Engineer: The target is a DUF433 domain-containing protein from Jiangella: MCVCHPWHTEGVNGFDRITIEPGKMGGQPCIRGHRLTVEHLLRLIGAGWSLEQVQEEFPFIEAADLQQAIAYASFSVREFHLPVKQSA

The starting antibody Fv, numbered sequentially along each chain, is: VH: EVQLVESGGGLVQPGGSLRLSCAASGYTFSKHTINWVRQAPGKGLEWVGWISARSGRPTYAADFKRRFTFSLDTSKSTAYLQMNSLRAEDTAVYYCAKLLFYEEESNVLLSVWGQGTLVTVSS VL: DIQLTQSPSSLSASVGDRVTITCSASQDGVYVVNWYQQKPGKAPKVLIYFTDELGSGVPSRFSGSGSGTDFTLTISSLQPEDFATYYCQQLNSRNYTFGQGTKVEIK

The predicted pose of the binder on its target:
Amino acid sequence: MCVCHPWHTEGVNGFDRITIEPGKMGGQPCIRGHRLTVEHLLRLIGAGWSLEQVQEEFPFIEAADLQQAIAYASFSVREFHLPVKQSA
Amino acid sequence: EVQLVESGGGLVQPGGSLRLSCAASGYTFSKHTINWVRQAPGKGLEWVGWISARSGRPTYAADFKRRFTFSLDTSKSTAYLQMNSLRAEDTAVYYCAKLLFYEEESNVLLSVWGQGTLVTVSS
Amino acid sequence: DIQLTQSPSSLSASVGDRVTITCSASQDGVYVVNWYQQKPGKAPKVLIYFTDELGSGVPSRFSGSGSGTDFTLTISSLQPEDFATYYCQQLNSRNYTFGQGTKVEIK
Repeated sequence: MCVCHPWHTEGVNGFDRITIEPGKMGGQPCIRGHRLTVEHLLRLIGAGWSLEQVQEEFPFIEAADLQQAIAYASFSVREFHLPVKQSA
Repeated sequence: EVQLVESGGGLVQPGGSLRLSCAASGYTFSKHTINWVRQAPGKGLEWVGWISARSGRPTYAADFKRRFTFSLDTSKSTAYLQMNSLRAEDTAVYYCAKLLFYEEESNVLLSVWGQGTLVTVSS
Repeated sequence: DIQLTQSPSSLSASVGDRVTITCSASQDGVYVVNWYQQKPGKAPKVLIYFTDELGSGVPSRFSGSGSGTDFTLTISSLQPEDFATYYCQQLNSRNYTFGQGTKVEIK
């Protein structure tokens, strides 16, 4: 578990744009209370979407949202080392 | 309610041209994309491309970029598909669609399709 | 360009059967896949977005999964209203390719 508080909805440790709400998207981390998870946003980026393309489908997204989503995910990579070509 | 309505389909001879319209309502047209998808009779869905109403920039599937042109009239919340040098294999129902549309008020993700407009290319 | 191949191209099944449709991409990588249902004479509608998220109003018997190049749509207990053609679609930044479709017929 990261020493940051990735599940907080407040601006603690730079994750004030990531929200975790019981009953929303299965409790997954979302962007500022919207039904767009950090995971889904990053899957779009992995599929080659630019920020501008993301904003064309999700106009509420700001550059800082993506920056925090990436920072949030980078803590996960520090804590977990999954084998290449599979997810655990 | 978000709606898309295609029009302008019809019968055209090979080598001819036709312009399809996609009238959009129920959302802020200038912030989003519009996709064009076609379906030949008895065949699957084929993505033609999209245009951003935000930037005005089109992206075409490779097979269409020489003969098809997307355009917009933001004042009418309408997208256009100009088809030139039509061939028999262009016979299809043409849809405009929002393949991925986040509706902020209801906090849901949708796809929105029109009912389609038939283009028939034959002699 | 990335091609999507669905398997099978068609199938017949009975009400209550579990139905599985696969969608395979021609290149390795992480993809975002949507699934659509199309009934005769109607425009398609989304069933699954982002590989595994159920669309609004879609019955829970539908589910999606997958990663890398292989994706699956599952109908856990087929109903009479589920006869339709199903399409996968990848949402790569420059290519929103559809699979060729899978026709599901109810016996």

Analyst: All structures and binding effects here are a prediction model's presumably reasonable guesses, not measurements.

Engineer: Up, down or flat: binding after light Y96I?

Analyst: Flat, as predicted. The tyrosine rests against target W49, while isoleucine makes no lasting contact. That ring may be dispensable, or new hydrogen bonds from heavy H32 and R54 may compensate. The start remains the working design.

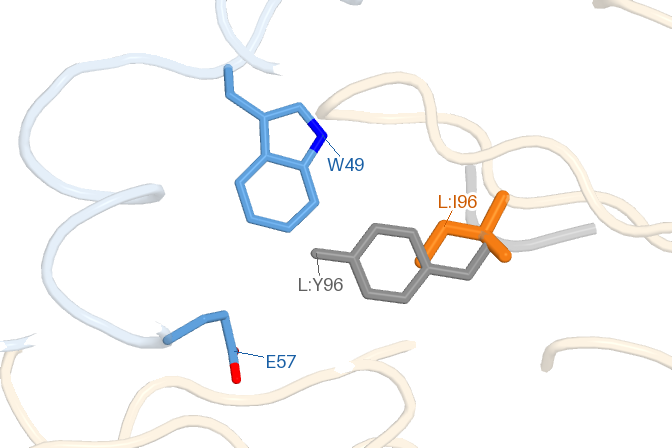
Light Y96I near target W49 and E57, with the old side chain gray, the new orange and target residues blue. Each close-up shows one of several predicted models, with close polar atoms joined by dashes; the text counts only contacts that most of the models share.

Engineer: True or false: light V32M/N92F would outperform the working design.

Analyst: False, they are predicted to tie. Methionine keeps valine's contacts with target R43 and L44. Phenylalanine lies against target A47 but gives up asparagine's hydrogen bond to its backbone, possibly an even trade. Neither mutation is kept.

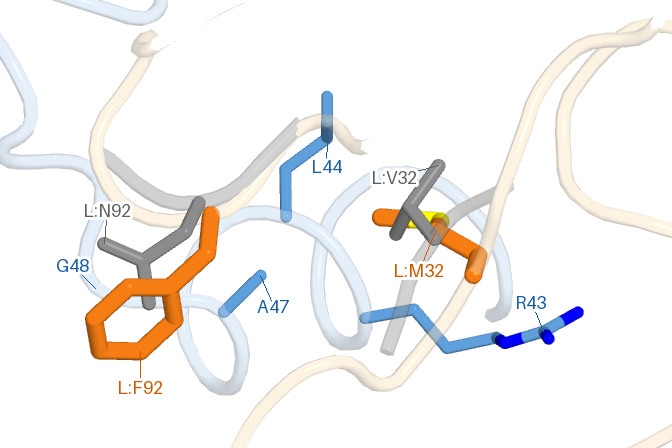
Light V32M/N92F near target R43, L44, A47 and G48.

Engineer: Is binding preserved with heavy N107R/light E53N?

Analyst: No, predicted binding is reduced. Arginine still touches target H34, but both it and heavy Y102 lose their positions' hydrogen bonds to the target R35 backbone. Light N53 gains a hydrogen bond to target H40 but leaves target M25. The backbone bonds may matter most, though either mutation could be responsible.

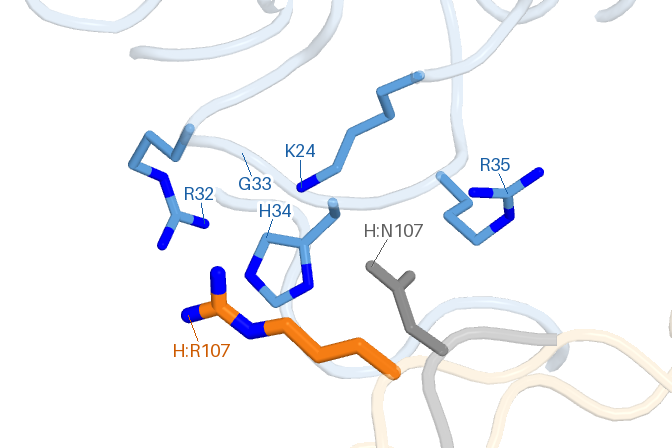
Heavy N107R near target G33, H34 and R35.

Engineer: Is heavy R54F an improvement?

Analyst: No, it's a predicted step backward. Arginine lies along target Q55 and E56 and hydrogen-bonds to the Q55 backbone. Phenylalanine only grazes E56. This acidic patch probably prefers a flexible, positive donor to a nonpolar ring.

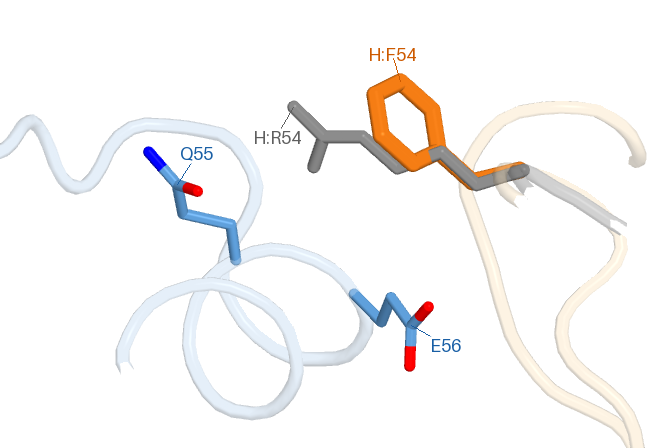
Heavy R54F near target Q55 and E56.

Engineer: Does heavy L100K/light S93I make a better binder?

Analyst: No, the prediction is a far worse one. Heavy L100 sits against target W49 and F58, while light S93 hydrogen-bonds to target A47, G48 and Q53. The variant cannot be placed reliably, so its contacts are unknown. A charge among aromatic rings and a branched side chain in a snug polar site are both plausible causes.

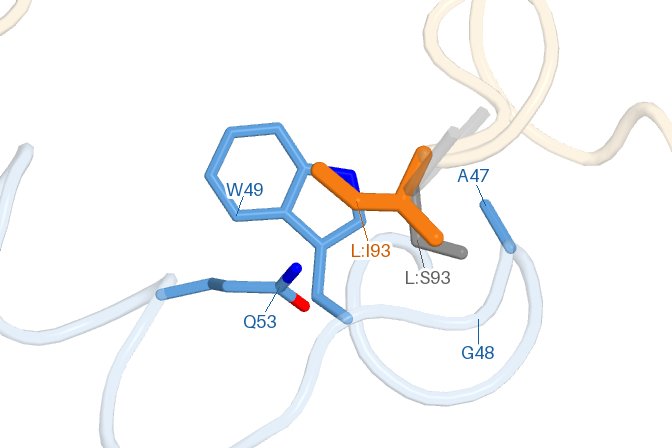
Light S93I near target A47, G48, W49 and Q53.

Engineer: Rank light T51I against the working design: which binds more strongly?

Analyst: The variant is predicted to be stronger. Threonine hydrogen-bonds to target R43, which isoleucine only brushes. However, light Y31 gains a backbone hydrogen bond to R43 and settles against it and target G46, so the benefit may be indirect. Light T51I joins the working design.

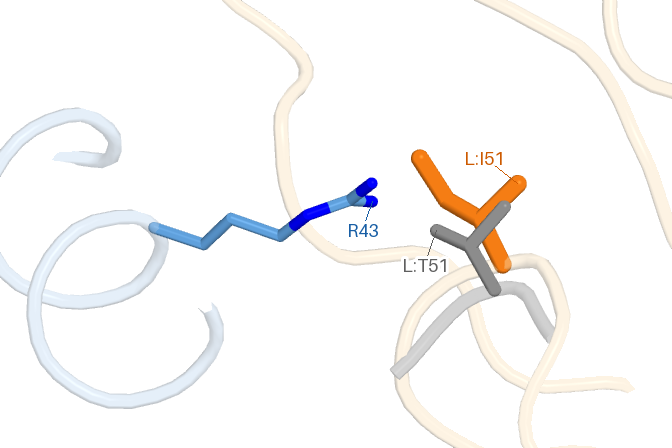
Light T51I near target R43.

Engineer: Up, down or flat after light Y31S/F50L?

Analyst: Predicted binding is sharply down. Serine hydrogen-bonds to the target R43 backbone but loses tyrosine's packing against target R43, G46 and A47. Leucine keeps phenylalanine's contact with target H40 but not L44. Removing both rings probably leaves this surface poorly covered, though their separate costs are unknown.

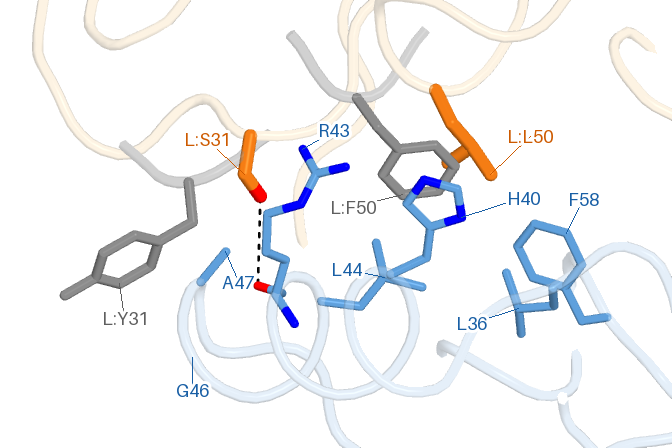
Light Y31S/F50L near target H40, R43, L44, G46 and A47.

Engineer: True or false: heavy T33S/light Y96R would outperform the working design.

Analyst: True, it is predicted to, and both mutations carry forward. Serine keeps threonine's hydrogen bond to target E57, and arginine replaces tyrosine against target W49. Heavy K98 gains a salt bridge to target E57 and a hydrogen bond to the E56 backbone. Extra room and positive charge may suit these glutamates, but neither mutation can be credited alone.

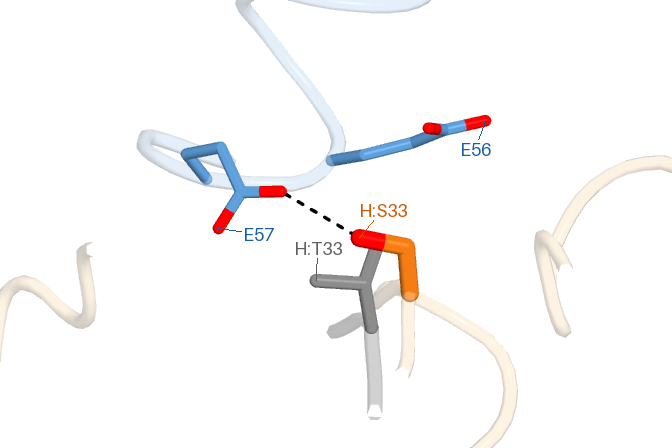
Heavy T33S near target E56 and E57.

Engineer: Is binding preserved with light L91N?

Analyst: No, it's expected to weaken. Asparagine touches target W49, but the hydrogen bond from leucine's backbone is gone, as are heavy K98's bonds to target E56 and E57. Leucine may hold the loop in a shape that supports these contacts.

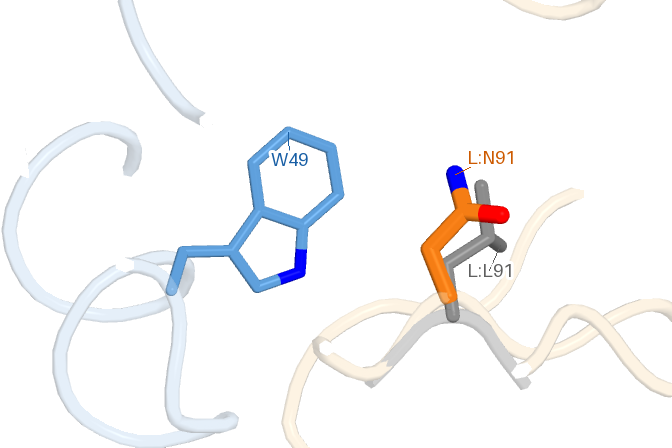
Light L91N near target W49.

Engineer: Is light G55A an improvement?

Analyst: No, predicted binding is on par. Neither residue steadily contacts the target, so the added methyl apparently has nothing to engage. Glycine stays.

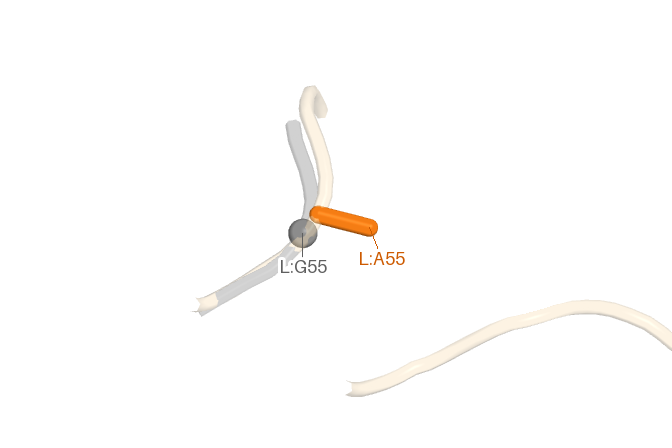
Light G55A, with no target residue close enough to draw.

Engineer: Does heavy K98D/Y102I make a better binder?

Analyst: No, a much worse one in the predictions. Aspartate replaces the salt bridge to target E57 with a like charge. Isoleucine still touches target F58 and F60 but loses tyrosine's packing and hydrogen bonds at target H34 and R35. Both changes plausibly hurt, despite a new salt bridge from light R96 to target E57.

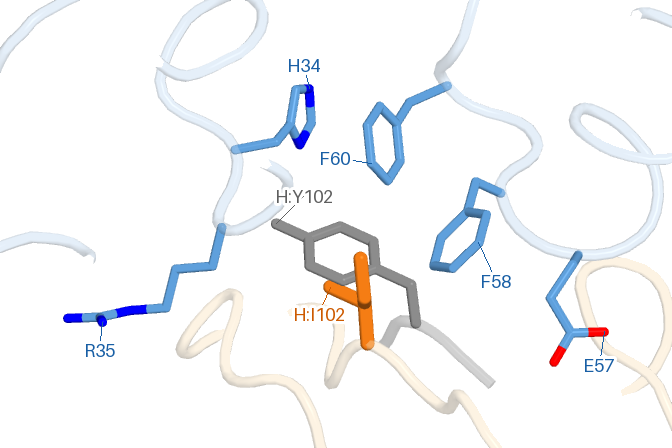
Heavy Y102I near target H34, R35, F58 and F60.

Engineer: Which binds more strongly, heavy V108T or the working design?

Analyst: Neither; their predictions look equivalent. Threonine is about valine's size, and neither holds a target contact, so the added polarity seems immaterial. Valine stays.

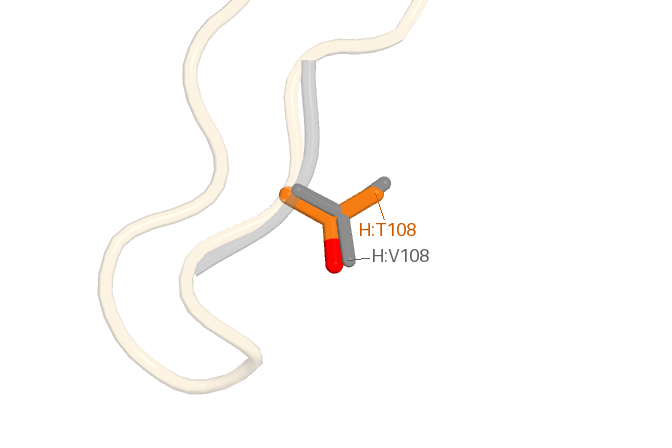
Heavy V108T, with no target residue in drawing range.

Engineer: Up, down or flat after heavy I34M?

Analyst: Computed binding is flat. Neither hydrophobic side chain engages the target. Heavy K98 loses its hydrogen bond to the target E56 backbone at no evident cost. Isoleucine stays.

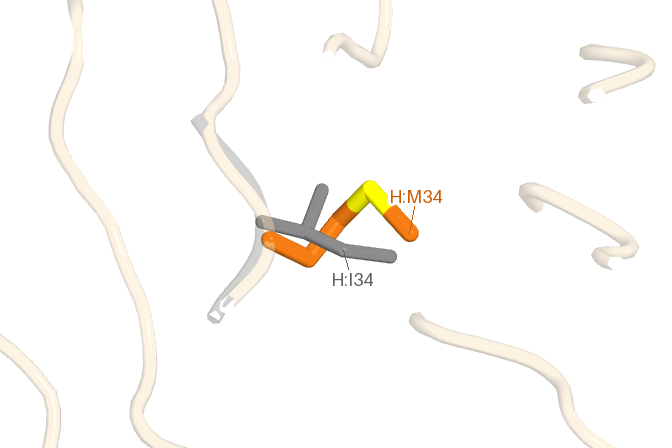
Heavy I34M, with no target residue near enough to show.

Engineer: True or false: heavy S33K would outperform the working design.

Analyst: False, a tie is expected. Lysine trades serine's hydrogen bond to target E57 for a salt bridge to target E56. Light R96 takes over heavy K98's bridge to target E57. The charges seem to change partners without net gain, so serine stays.

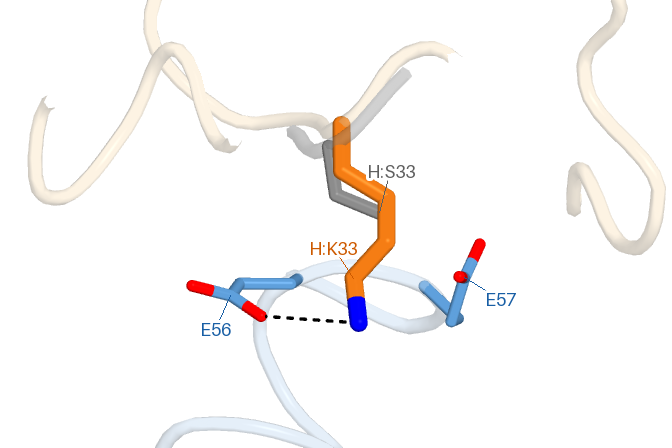
Heavy S33K near target E56 and E57.

Engineer: Is binding preserved with heavy L99F/E103D?

Analyst: Preserved and improved, by prediction, so both enter the working design. Neither position steadily touches the target before or after, and heavy L100 loses contact with target W49. The contacts don't explain this gain.

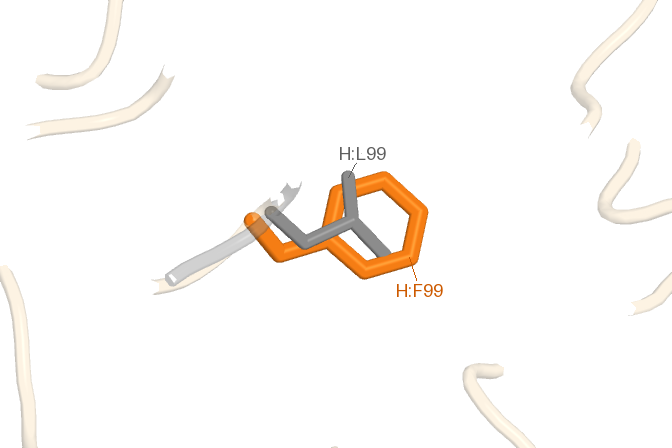
Heavy L99F, with no target residue close enough to draw.

Engineer: Is heavy S33P/light R96L an improvement?

Analyst: No, it's a large predicted step backward. Proline touches target E56 and E57 but cannot donate serine's hydrogen bond, and leucine loses arginine's contact with target W49. Heavy R57's salt bridge to target E52 also disappears. Since the earlier light Y96I was tolerated, proline is a suspect, but losing arginine's charge could matter too.

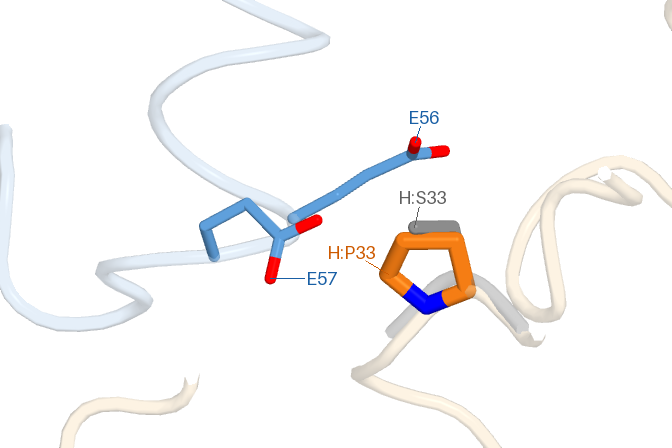
Heavy S33P near target E56 and E57.

Engineer: Does light V32L make a better binder?

Analyst: No, it's modelled as a worse one. Leucine keeps valine's contacts with target R43 and L44 and adds A47 and W49. However, light Y31 loses its packing against target R43 and A47, and light E53 leaves target M25. The extra bulk may displace neighbours. Methionine was tolerated here alongside light N92F, so shape or context may matter more than size.

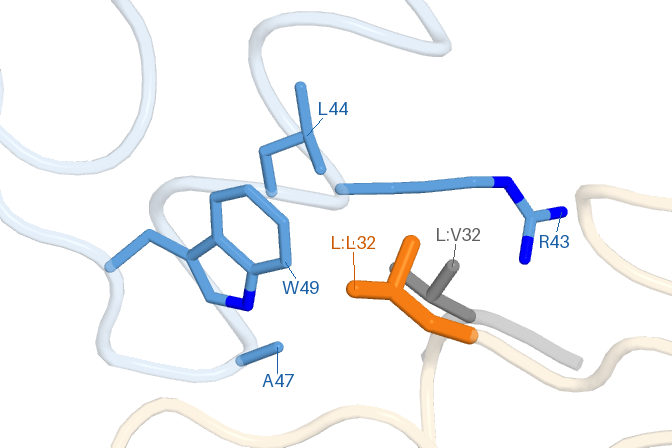
Light V32L near target R43, L44, A47 and W49.

Engineer: Which design is best overall?

Analyst: The one with heavy T33S/L99F/E103D and light T51I/Y96R, predicted to bind far better than the start, with a confidently modelled interface: VH: EVQLVESGGGLVQPGGSLRLSCAASGYTFSKHSINWVRQAPGKGLEWVGWISARSGRPTYAADFKRRFTFSLDTSKSTAYLQMNSLRAEDTAVYYCAKFLFYDEESNVLLSVWGQGTLVTVSS VL: DIQLTQSPSSLSASVGDRVTITCSASQDGVYVVNWYQQKPGKAPKVLIYFIDELGSGVPSRFSGSGSGTDFTLTISSLQPEDFATYYCQQLNSRNRTFGQGTKVEIK

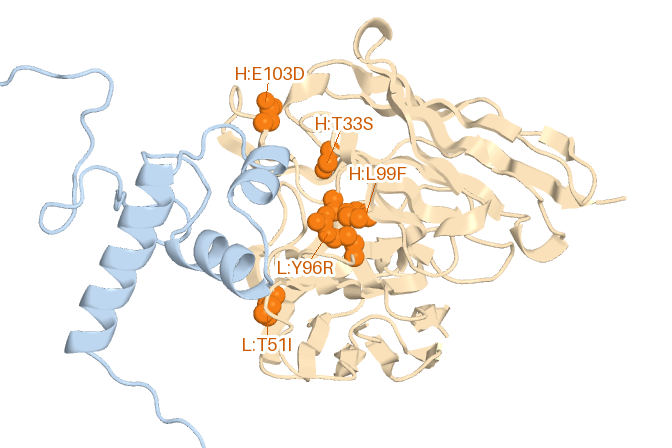
The final complex, with the target pale blue, the binder pale orange and mutated side chains as orange spheres.

Engineer: What does this target want from a binder?

Analyst: The predictions favor positive charges and hydrogen-bond donors facing the target's acidic stretch from E52 to E57: heavy R54, R57 and K98, with serine or lysine at heavy 33. They favor aromatic rings at light Y31 and F50, covering the target from H40 to A47, and at heavy Y102, which reaches target F58 and F60 and joins heavy N107 in bonding to the target R35 backbone. Around target W49, they favor light L91, a small polar light S93 and light R96. Light I51 and the heavy F99/D103 pair help with little or no direct contact.

They disfavor negative charge beside target E57, nonpolar replacements for the heavy chain's donors, shrinking both light-chain rings, and leucine at light 32. Many of these preferences come from paired mutations, so individual contributions remain inferences.